# An antibody against the helices and loops of Kbp

A tyrosine, set between a lysine and a methionine at the start of a short helix, was the landmark of this site on Kbp, a bacterial potassium binding protein. The binder was an antibody Fv, and residues are numbered sequentially along each chain shown.

Target sequence: MSNEEGIAGGAGMEGAAGGAGKTERTYVVQSGDTLSKIAKQYYGDANKYMDIFNANKDKLSDPDKIQVGQELIIP

Starting design: VH: EVQLQQSGTVLARPGASVKMSCEASGYTFTHSYFHWLKKRPGQGLEWIGTIDSEDGDTSYNQRFKGKAKLTAVTSTSTAYMELSSLTNEDSAVYYCTRIDFGLEGGPEGTYWGQGTTLTVSS VL: DIQMTQTTSSLSASLGDRVTISCRASQDIRRYVTWYQQKPDGTVKLLIYYTSILASGVPSRFSGSGSGTDYSLTISNLEQEDVANYFCQQSFSYPYTFGGGTKLEIK

Structure prediction before any mutation:
């Protein structure tokens, strides 16, 4: 078994002290995006769009639309 | 309505290769996956792999790596699967399916082809 | 690979009945379960995705539920057109895997 998926951007929160809560990963919607395309980008599988939808139900009250500039939580 | 038409029955010899097709007709959305599935009598469905219709990106079941090669031609809305080095174990019905993702990224529909029967005889 | 198990291979029921078909995953699949209907003529149709979301055009007498490893499809008010093979699929991780199916017949 080989692990060829290195940790990109591994220069993370080294040295962060105390009190740090979880910082949710977010993504600002770009022109031409859909939840399935964003899911493919972050998870490698467009079928994982439900993870994003469920994390943003209050913002996505109209299931037919996401809007450019909208900030989505990416769990 | 989207319909998937798969290519016809194939009779092949061991060691040969076969390429089968799956053509989508009707209105389609911008982002779709084509999946390929294998069905042998007495066995459940096996997922072979997936091709993203927009960029040609593929994912394979490890059991089919080297056996199956997936391609797609966007201009004709056609997905292809090539099976190589055929053996009797490759005799099966092969289905293509297509999942169209909507504006919110949810499936607008999932469509199944009628199946392509492959018989490999020695 | 994630094993998907449908322990009931065939089921007989009467018109108007309520039937439940079970599907168990070998690990938590976080509700990424799809249910399909395969009619006797071989055609296959999506019924439900993500455990409980009804596909477009599917009658509301179909429903799905579950979480973790245990999932089910329920058909209420059984009709003759519901004679079919029903199978589940997980889409949580590659390779996608399928249940063996449950054949439903009307007495």

However plausible they look, the structures and binding effects described here were all computed, not measured.

At the start, heavy-chain F101 and P107 lay against that tyrosine, target Y49. Acidic residues in CDR-H2, the second heavy-chain binding loop, paired with target K37 and K40, while the light chain met the stretch from target D45 to N54. Each round applied mutations to the best design so far, the incumbent, and was judged against it.

## CDR-H3 and the light-chain loops around target Y49

In round 1, heavy-chain L103P/P107E was predicted to boost binding. Heavy-chain E107 kept the proline's contact with target Y49 and added a hydrogen bond to it through its own backbone, while position 103 stayed at the fringe, grazing target T34. The hydrogen bond to target N47 passed from light-chain Y96 to light-chain S91. Moving a proline changes which shapes a loop can adopt, so the pair may have seated CDR-H3 better, though neither mutation was tested alone. This design became the incumbent.

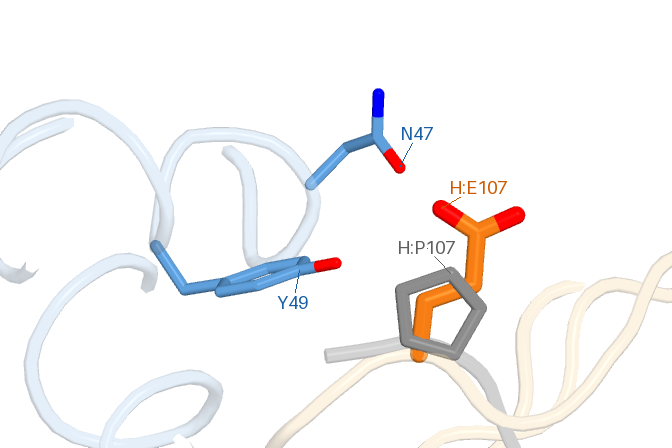
Heavy-chain P107E near target N47 and Y49, with the old side chain in gray, the new one in orange and target residues in blue. Dashes in these pictures mark polar contacts in a single prediction; only those that persist from model to model count as bonds in the text.

Round 2 combined heavy-chain F101E/light-chain Y96T, and the prediction was diminished binding. The phenylalanine had spread across target S36, A46, N47 and Y49, whereas glutamate offered only a hydrogen bond to S36. Light-chain T96 lost the tyrosine's hydrogen bond to target D45. The antibody settled differently, and heavy-chain H31 and Y33 lost their hydrogen bonds. A charged group was probably a poor substitute for a ring in this spot, but the shorter light-chain residue may have contributed. The pair was dropped.

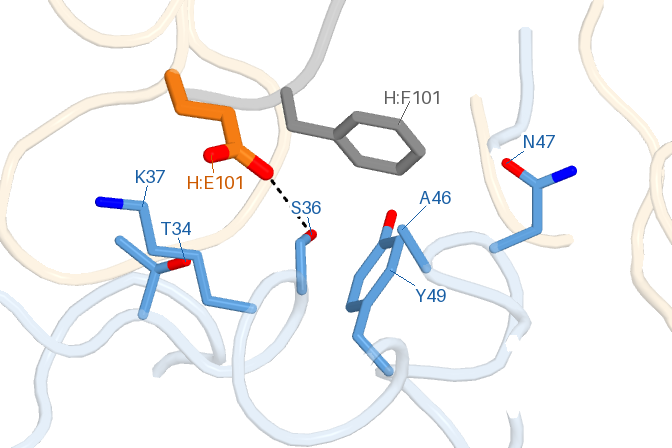
Heavy-chain F101E with target T34, S36, K37, A46, N47 and Y49.

Light-chain F92L, in round 3, left predicted binding essentially unchanged. Both residues hydrogen-bonded to target K48 through their backbone, an interaction that needs no particular side chain. Light-chain Y94 gained contact with target D45 to no evident benefit, and the incumbent stayed.

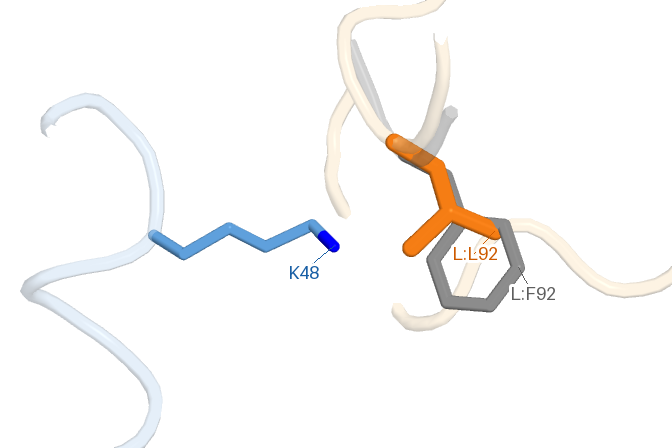
Light-chain F92L beside target K48.

Round 4 brought light-chain Y50L, which was predicted to diminish binding. The tyrosine had rested its ring against target M50 and hydrogen-bonded to target N54. With leucine, the complex could not be modelled reliably, so there were no new contacts to compare. Leucine is hydrophobic too, but lacks both the flat face and the hydroxyl, and either loss could have mattered. Tyrosine was retained.

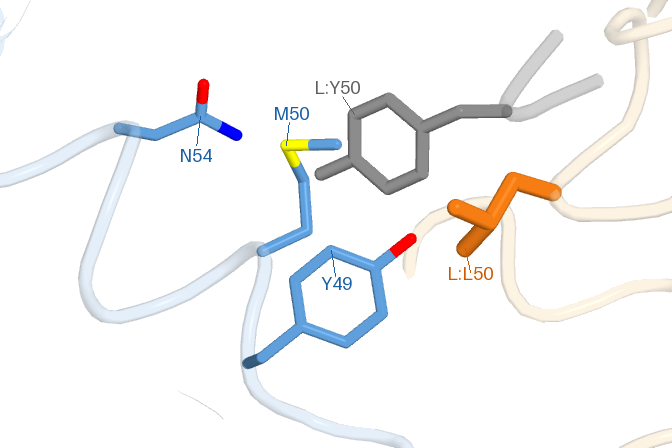
Light-chain Y50L with target Y49, M50 and N54.

## The heavy-chain edges at target K40 and D64

For heavy-chain D57Y/E104M in round 5, predicted binding held steady. Heavy-chain Y57 still lay along target K40 but could not form the aspartate's salt bridge. Heavy-chain M104 stayed against target D64, without the earlier backbone hydrogen bond to target L35. Heavy-chain D52 and D55 were still available to pair with K40, which may explain why a neighbouring acid could be spared. Neither mutation was kept.

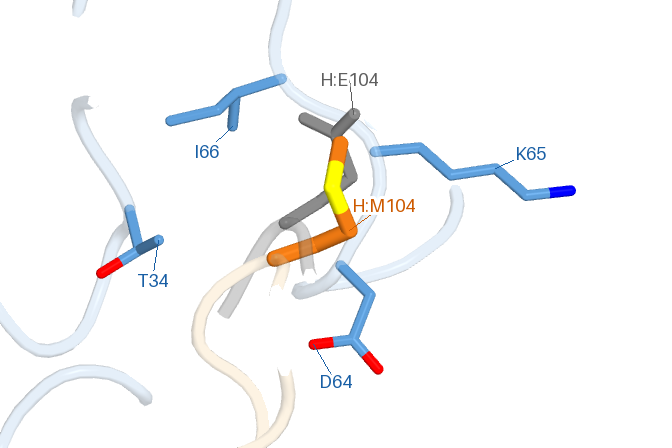
Heavy-chain E104M with target T34, D64, K65 and I66.

Heavy-chain G106T was predicted to boost binding in round 6. Glycine had made a backbone hydrogen bond to target D64, and threonine instead put a side chain against target Y49. Heavy-chain E108 no longer sat close to the like-charged D64, and heavy-chain H31 gained contact with target S36. The benefit plausibly came from covering the tyrosine, easing repulsion or restraining a flexible loop. The mutation joined the incumbent.

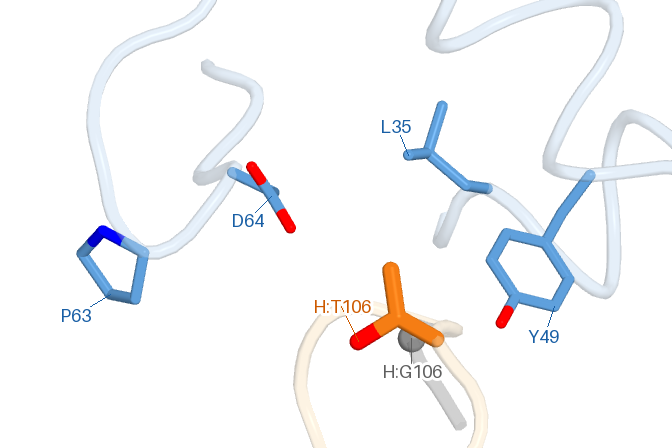
Heavy-chain G106T with target L35, Y49, P63 and D64.

## From target S36 across to D51

Round 7 paired heavy-chain H31K/light-chain Y32F, and predicted binding diminished sharply. Histidine had hydrogen-bonded to target S36 and nestled against S36 and K37. Lysine found no lasting partner, perhaps because target K37 repelled it. Light-chain F32 preserved the ring's contacts with target K48, M50 and D51 but, lacking a hydroxyl, lost the hydrogen bonds to the side chain and backbone of D51. Heavy-chain F101 also slipped off target S36 and A46. With both flanks disturbed, the cost could not be assigned to either mutation, and both were discarded.

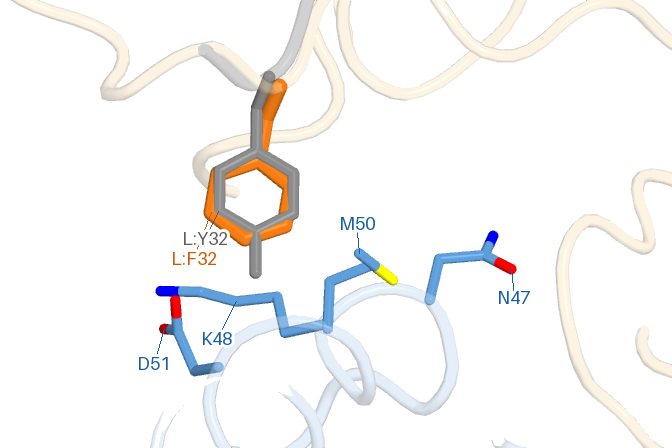
Light-chain Y32F with target N47, K48, M50 and D51.

Heavy-chain H31D/T106I followed in round 8, with no appreciable change in predicted binding. Unlike lysine, aspartate kept the hydrogen bond to target S36 and the contact with K37, suggesting that a compact hydrogen-bonding residue suited position 31. Heavy-chain I106 maintained contact with target Y49 and reached P63, while heavy-chain Y33 lost its hydrogen bond to the backbone of target A46. Gains and losses may have cancelled, and the incumbent stood.

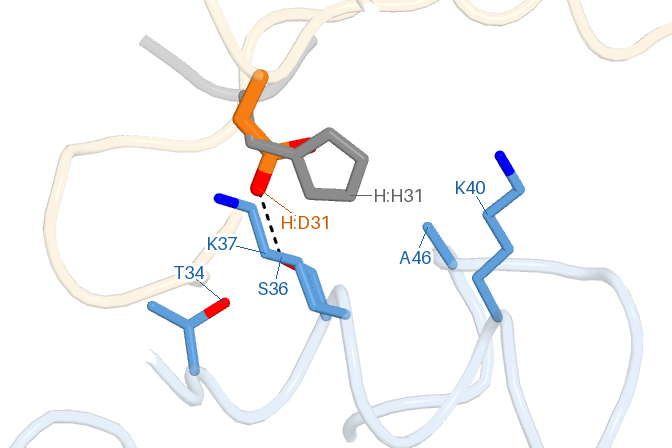
Heavy-chain H31D with target T34, S36, K37, K40 and A46.

In round 9, heavy-chain F101T/G105T was predicted to diminish binding. Threonine at 101 only brushed target N47 and Y49, leaving most of the phenylalanine's patch uncovered. Threonine at 105 lost glycine's backbone hydrogen bond to target S36 and gained nothing in return. As in round 2, the antibody moved on the target, and heavy-chain H31 and Y33 gave up hydrogen bonds. That recurrence suggested that the ring helped position the heavy chain. The pair was set aside.

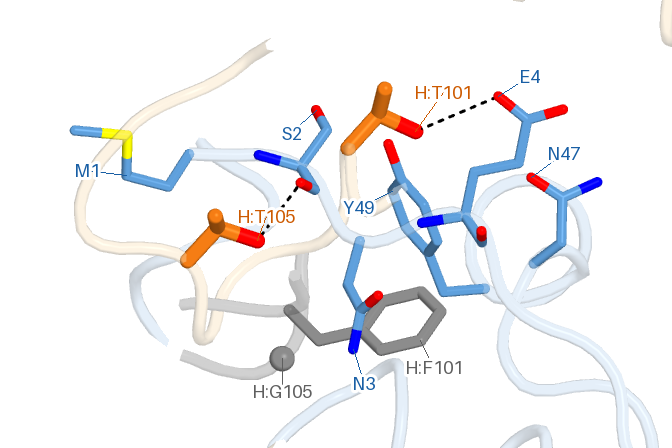
Heavy-chain F101T/G105T with target M1, S2, N3, E4, N47 and Y49, the old binder overlaid on the new pose.

Round 10 tested heavy-chain F101I/light-chain R30Y, for which binding was predicted to diminish greatly. No trustworthy arrangement of the complex emerged. Isoleucine kept position 101 hydrophobic, but its branched shape may not have spanned the patch from target S36 to Y49. Replacing the arginine removed an unfavorable approach to target K48, yet also sacrificed a salt bridge to target D51. Either mutation could have been responsible, and neither was carried forward.

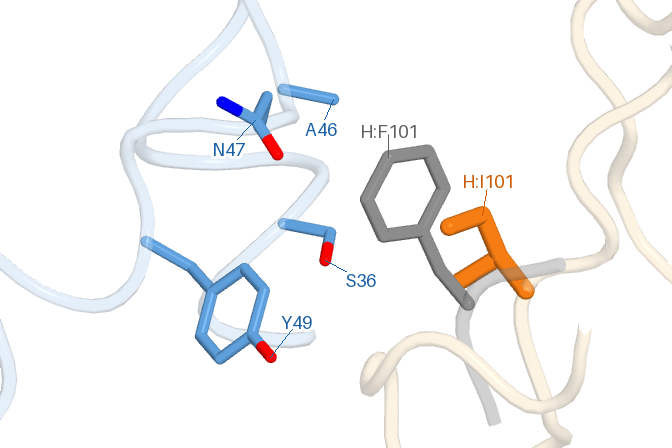
Heavy-chain F101I with target S36, A46, N47 and Y49.

With heavy-chain D57E/light-chain Y32K in round 11, predicted binding diminished steeply, and the placement of the antibody was again too uncertain to interpret. Glutamate preserved the charge that had paired with target K40, at a position that had already tolerated tyrosine. Suspicion therefore fell mainly on light-chain K32, which removed the ring and hydroxyl serving target K48, M50 and D51 and put a positive charge near K48. The incumbent was unchanged.

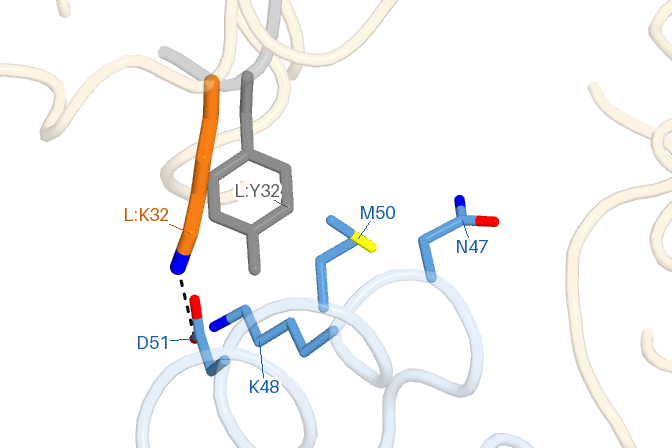
Light-chain Y32K with target N47, K48, M50 and D51.

## The N47–K48 loop and the adjoining helix of the target

Heavy-chain I99Q/light-chain F92H, the pair in round 12, was predicted to boost binding. Isoleucine had scarcely reached target N47, whereas glutamine hydrogen-bonded to it. Amide side chains make good partners because each can both donate and accept hydrogen bonds. Light-chain H92 kept the same backbone bond to target K48 that phenylalanine and leucine had made. The glutamine offered the more visible explanation, although its effect was not isolated. Both mutations entered the incumbent.

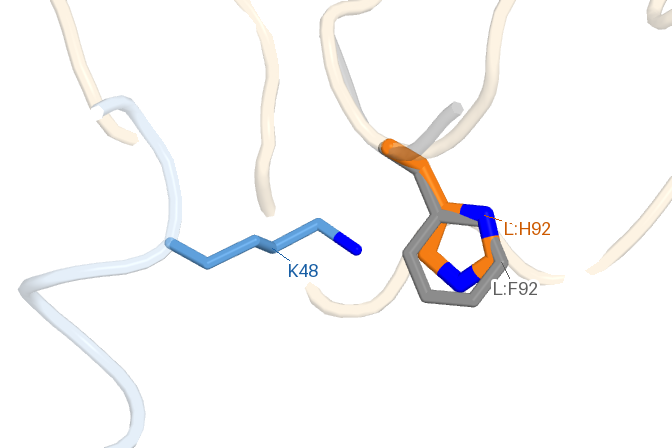
Light-chain F92H beside target K48.

Round 13 made the single mutation light-chain Y50F, and predicted binding hardly moved. Phenylalanine stayed against target M50 while giving up the hydrogen bond to target N54. Taken with the leucine of round 4, this suggested that the aromatic ring mattered more than the hydroxyl. The incumbent kept its tyrosine.

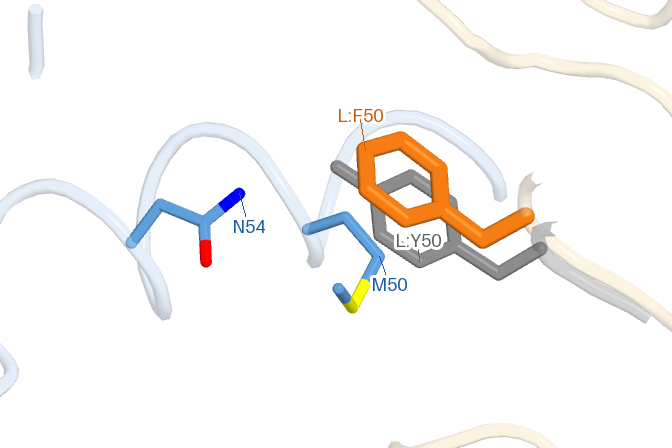
Light-chain Y50F with target M50 and N54.

In round 14, heavy-chain G105P/light-chain S91L brought a predicted boost in binding. Proline traded glycine's backbone hydrogen bond to target S36 for contact with target F53, a natural partner for its nonpolar ring. Light-chain S91 had by then only skimmed the target, but leucine settled against N47 and made a backbone hydrogen bond to K48. CDR-H3 also rearranged around target Y49: heavy-chain T106 lost its contact and E107 its backbone bond, while E108 gained a hydrogen bond. Better filling on both sides probably helped, and the two mutations were carried forward together.

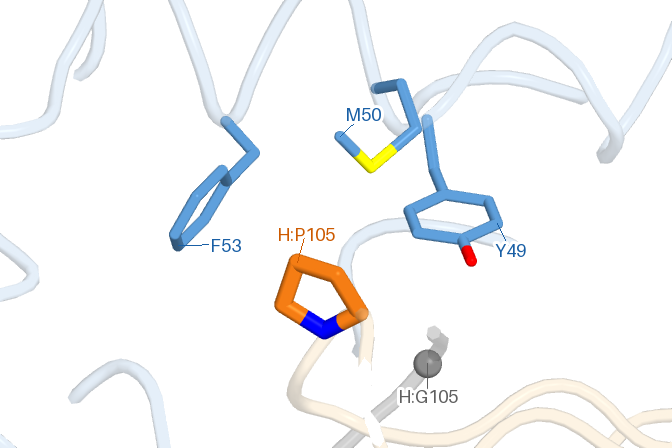
Heavy-chain G105P with target Y49, M50 and F53, the old binder overlaid on the new pose.

Light-chain Y50F returned in round 15 and was predicted to leave binding much as it was. The contact with target M50 again survived and the hydrogen bond to N54 disappeared, so the hydroxyl seemed dispensable in this incumbent too. The mutation was not adopted.

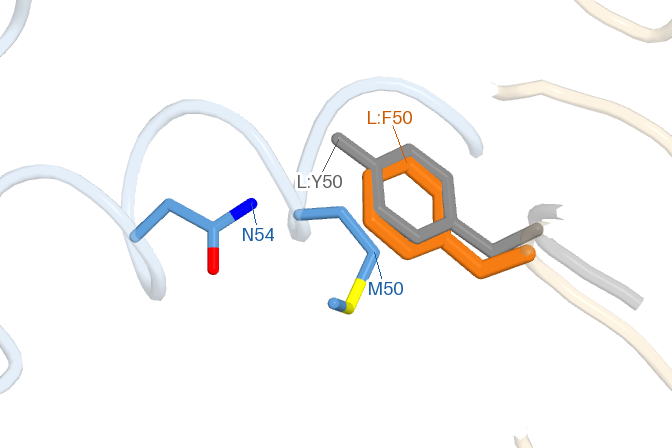
Light-chain Y50F alongside target M50 and N54.

## CDR-H2, CDR-H3 and their light-chain neighbours

Round 16, heavy-chain T30S/D57S, was neutral for predicted binding. Neither residue at heavy-chain position 30 engaged the target consistently. Serine at 57 replaced the salt bridge to target K40 with a hydrogen bond, and heavy-chain Y33 gained one to target D45. As in round 5, the charge at 57 appeared optional. The incumbent remained.

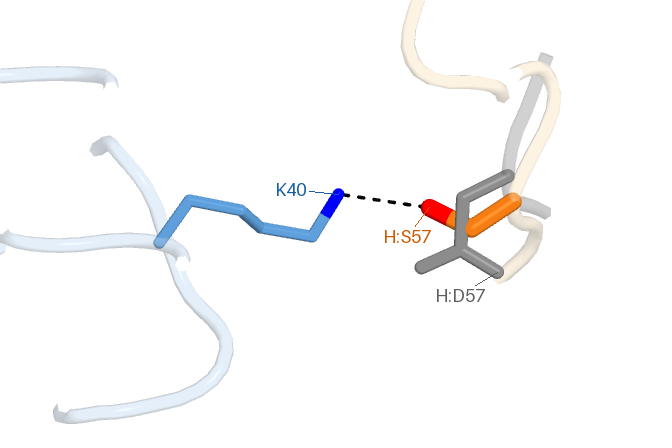
Heavy-chain D57S beside target K40.

Heavy-chain E108V/light-chain S93W was predicted to diminish binding in round 17. Valine still touched target Y49 but could not reproduce the glutamate's hydrogen bond, and heavy-chain E54 lost its close fit against target K37. Where serine had just grazed target K48, tryptophan met target M1, N3 and E4. Those residues begin a glycine-rich, probably flexible tail, so the added contact may have been worth little. The pair was rejected.

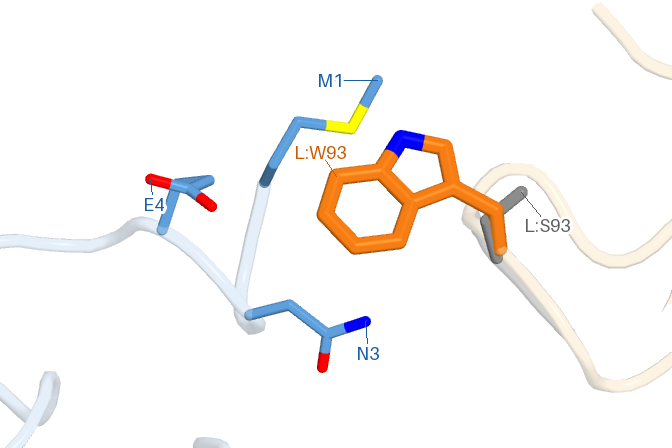
Light-chain S93W with target M1, N3 and E4, the old binder overlaid on the new pose.

In round 18, heavy-chain F101T/light-chain Y50R was predicted to diminish binding severely. Threonine exchanged the phenylalanine's broad contact for a backbone hydrogen bond to target T34, and heavy-chain H31 lost its hold on target S36 and K37. Arginine made only glancing contact with target M50, D51 and N54. Removing an aromatic ring from each chain probably weakened both halves of the interface, and neither mutation was kept.

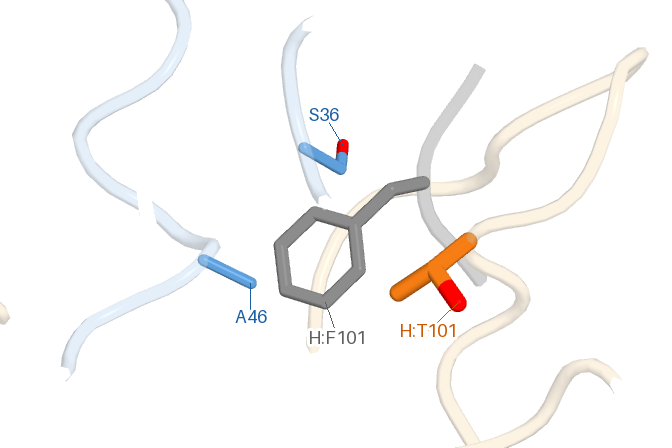
Heavy-chain F101T with target S36 and A46, the old binder overlaid on the new pose.

## The whole interface

The best design was the incumbent from round 14, carrying heavy-chain I99Q/L103P/G105P/G106T/P107E and light-chain S91L/F92H. It was predicted to bind far better than the starting design, with a confidently modelled interface, although heavy-chain E107 sat near the like-charged target D64.

Final design: VH: EVQLQQSGTVLARPGASVKMSCEASGYTFTHSYFHWLKKRPGQGLEWIGTIDSEDGDTSYNQRFKGKAKLTAVTSTSTAYMELSSLTNEDSAVYYCTRQDFGPEPTEEGTYWGQGTTLTVSS VL: DIQMTQTTSSLSASLGDRVTISCRASQDIRRYVTWYQQKPDGTVKLLIYYTSILASGVPSRFSGSGSGTDYSLTISNLEQEDVANYFCQQLHSYPYTFGGGTKLEIK

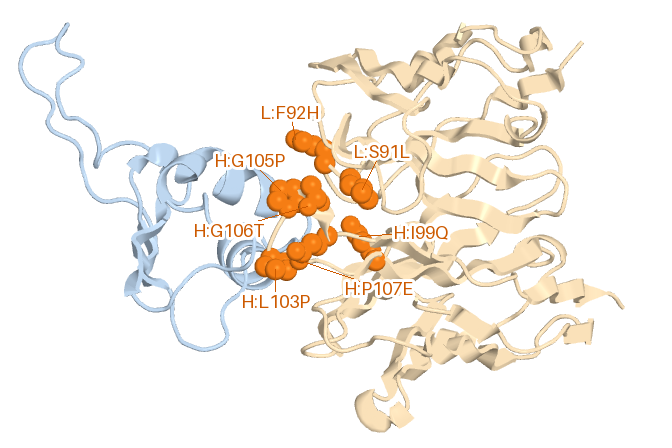
The final complex, with the target in pale blue, the binder in pale orange and side chains that differ from the start as orange spheres.

The predictions favored an interface built on aromatic residues: heavy-chain F101 across target S36, A46, N47 and Y49, light-chain Y32 with its hydroxyl at target D51, and tyrosine or phenylalanine at light-chain 50 against target M50. The evidence for F101 and Y32 came only from paired mutations, but every design that replaced either fared worse.

Around that core, they favored threonine at heavy-chain 106 and, as parts of pairs, glutamine at heavy-chain 99 for target N47, proline at heavy-chain 105 for target F53, and leucine at light-chain 91 against N47. The preferred design also kept heavy-chain E108 bonded to target Y49, light-chain R30 paired with target D51, and an acidic CDR-H2 facing target K37 and K40. Heavy-chain 31 accepted histidine or aspartate, while heavy-chain 57 and light-chain 92 allowed more variety.

The predictions argued against replacing the core rings with aliphatic, small or charged side chains, placing lysines near target K37 or K48, and relying on bulky contacts with the target's N-terminal tail.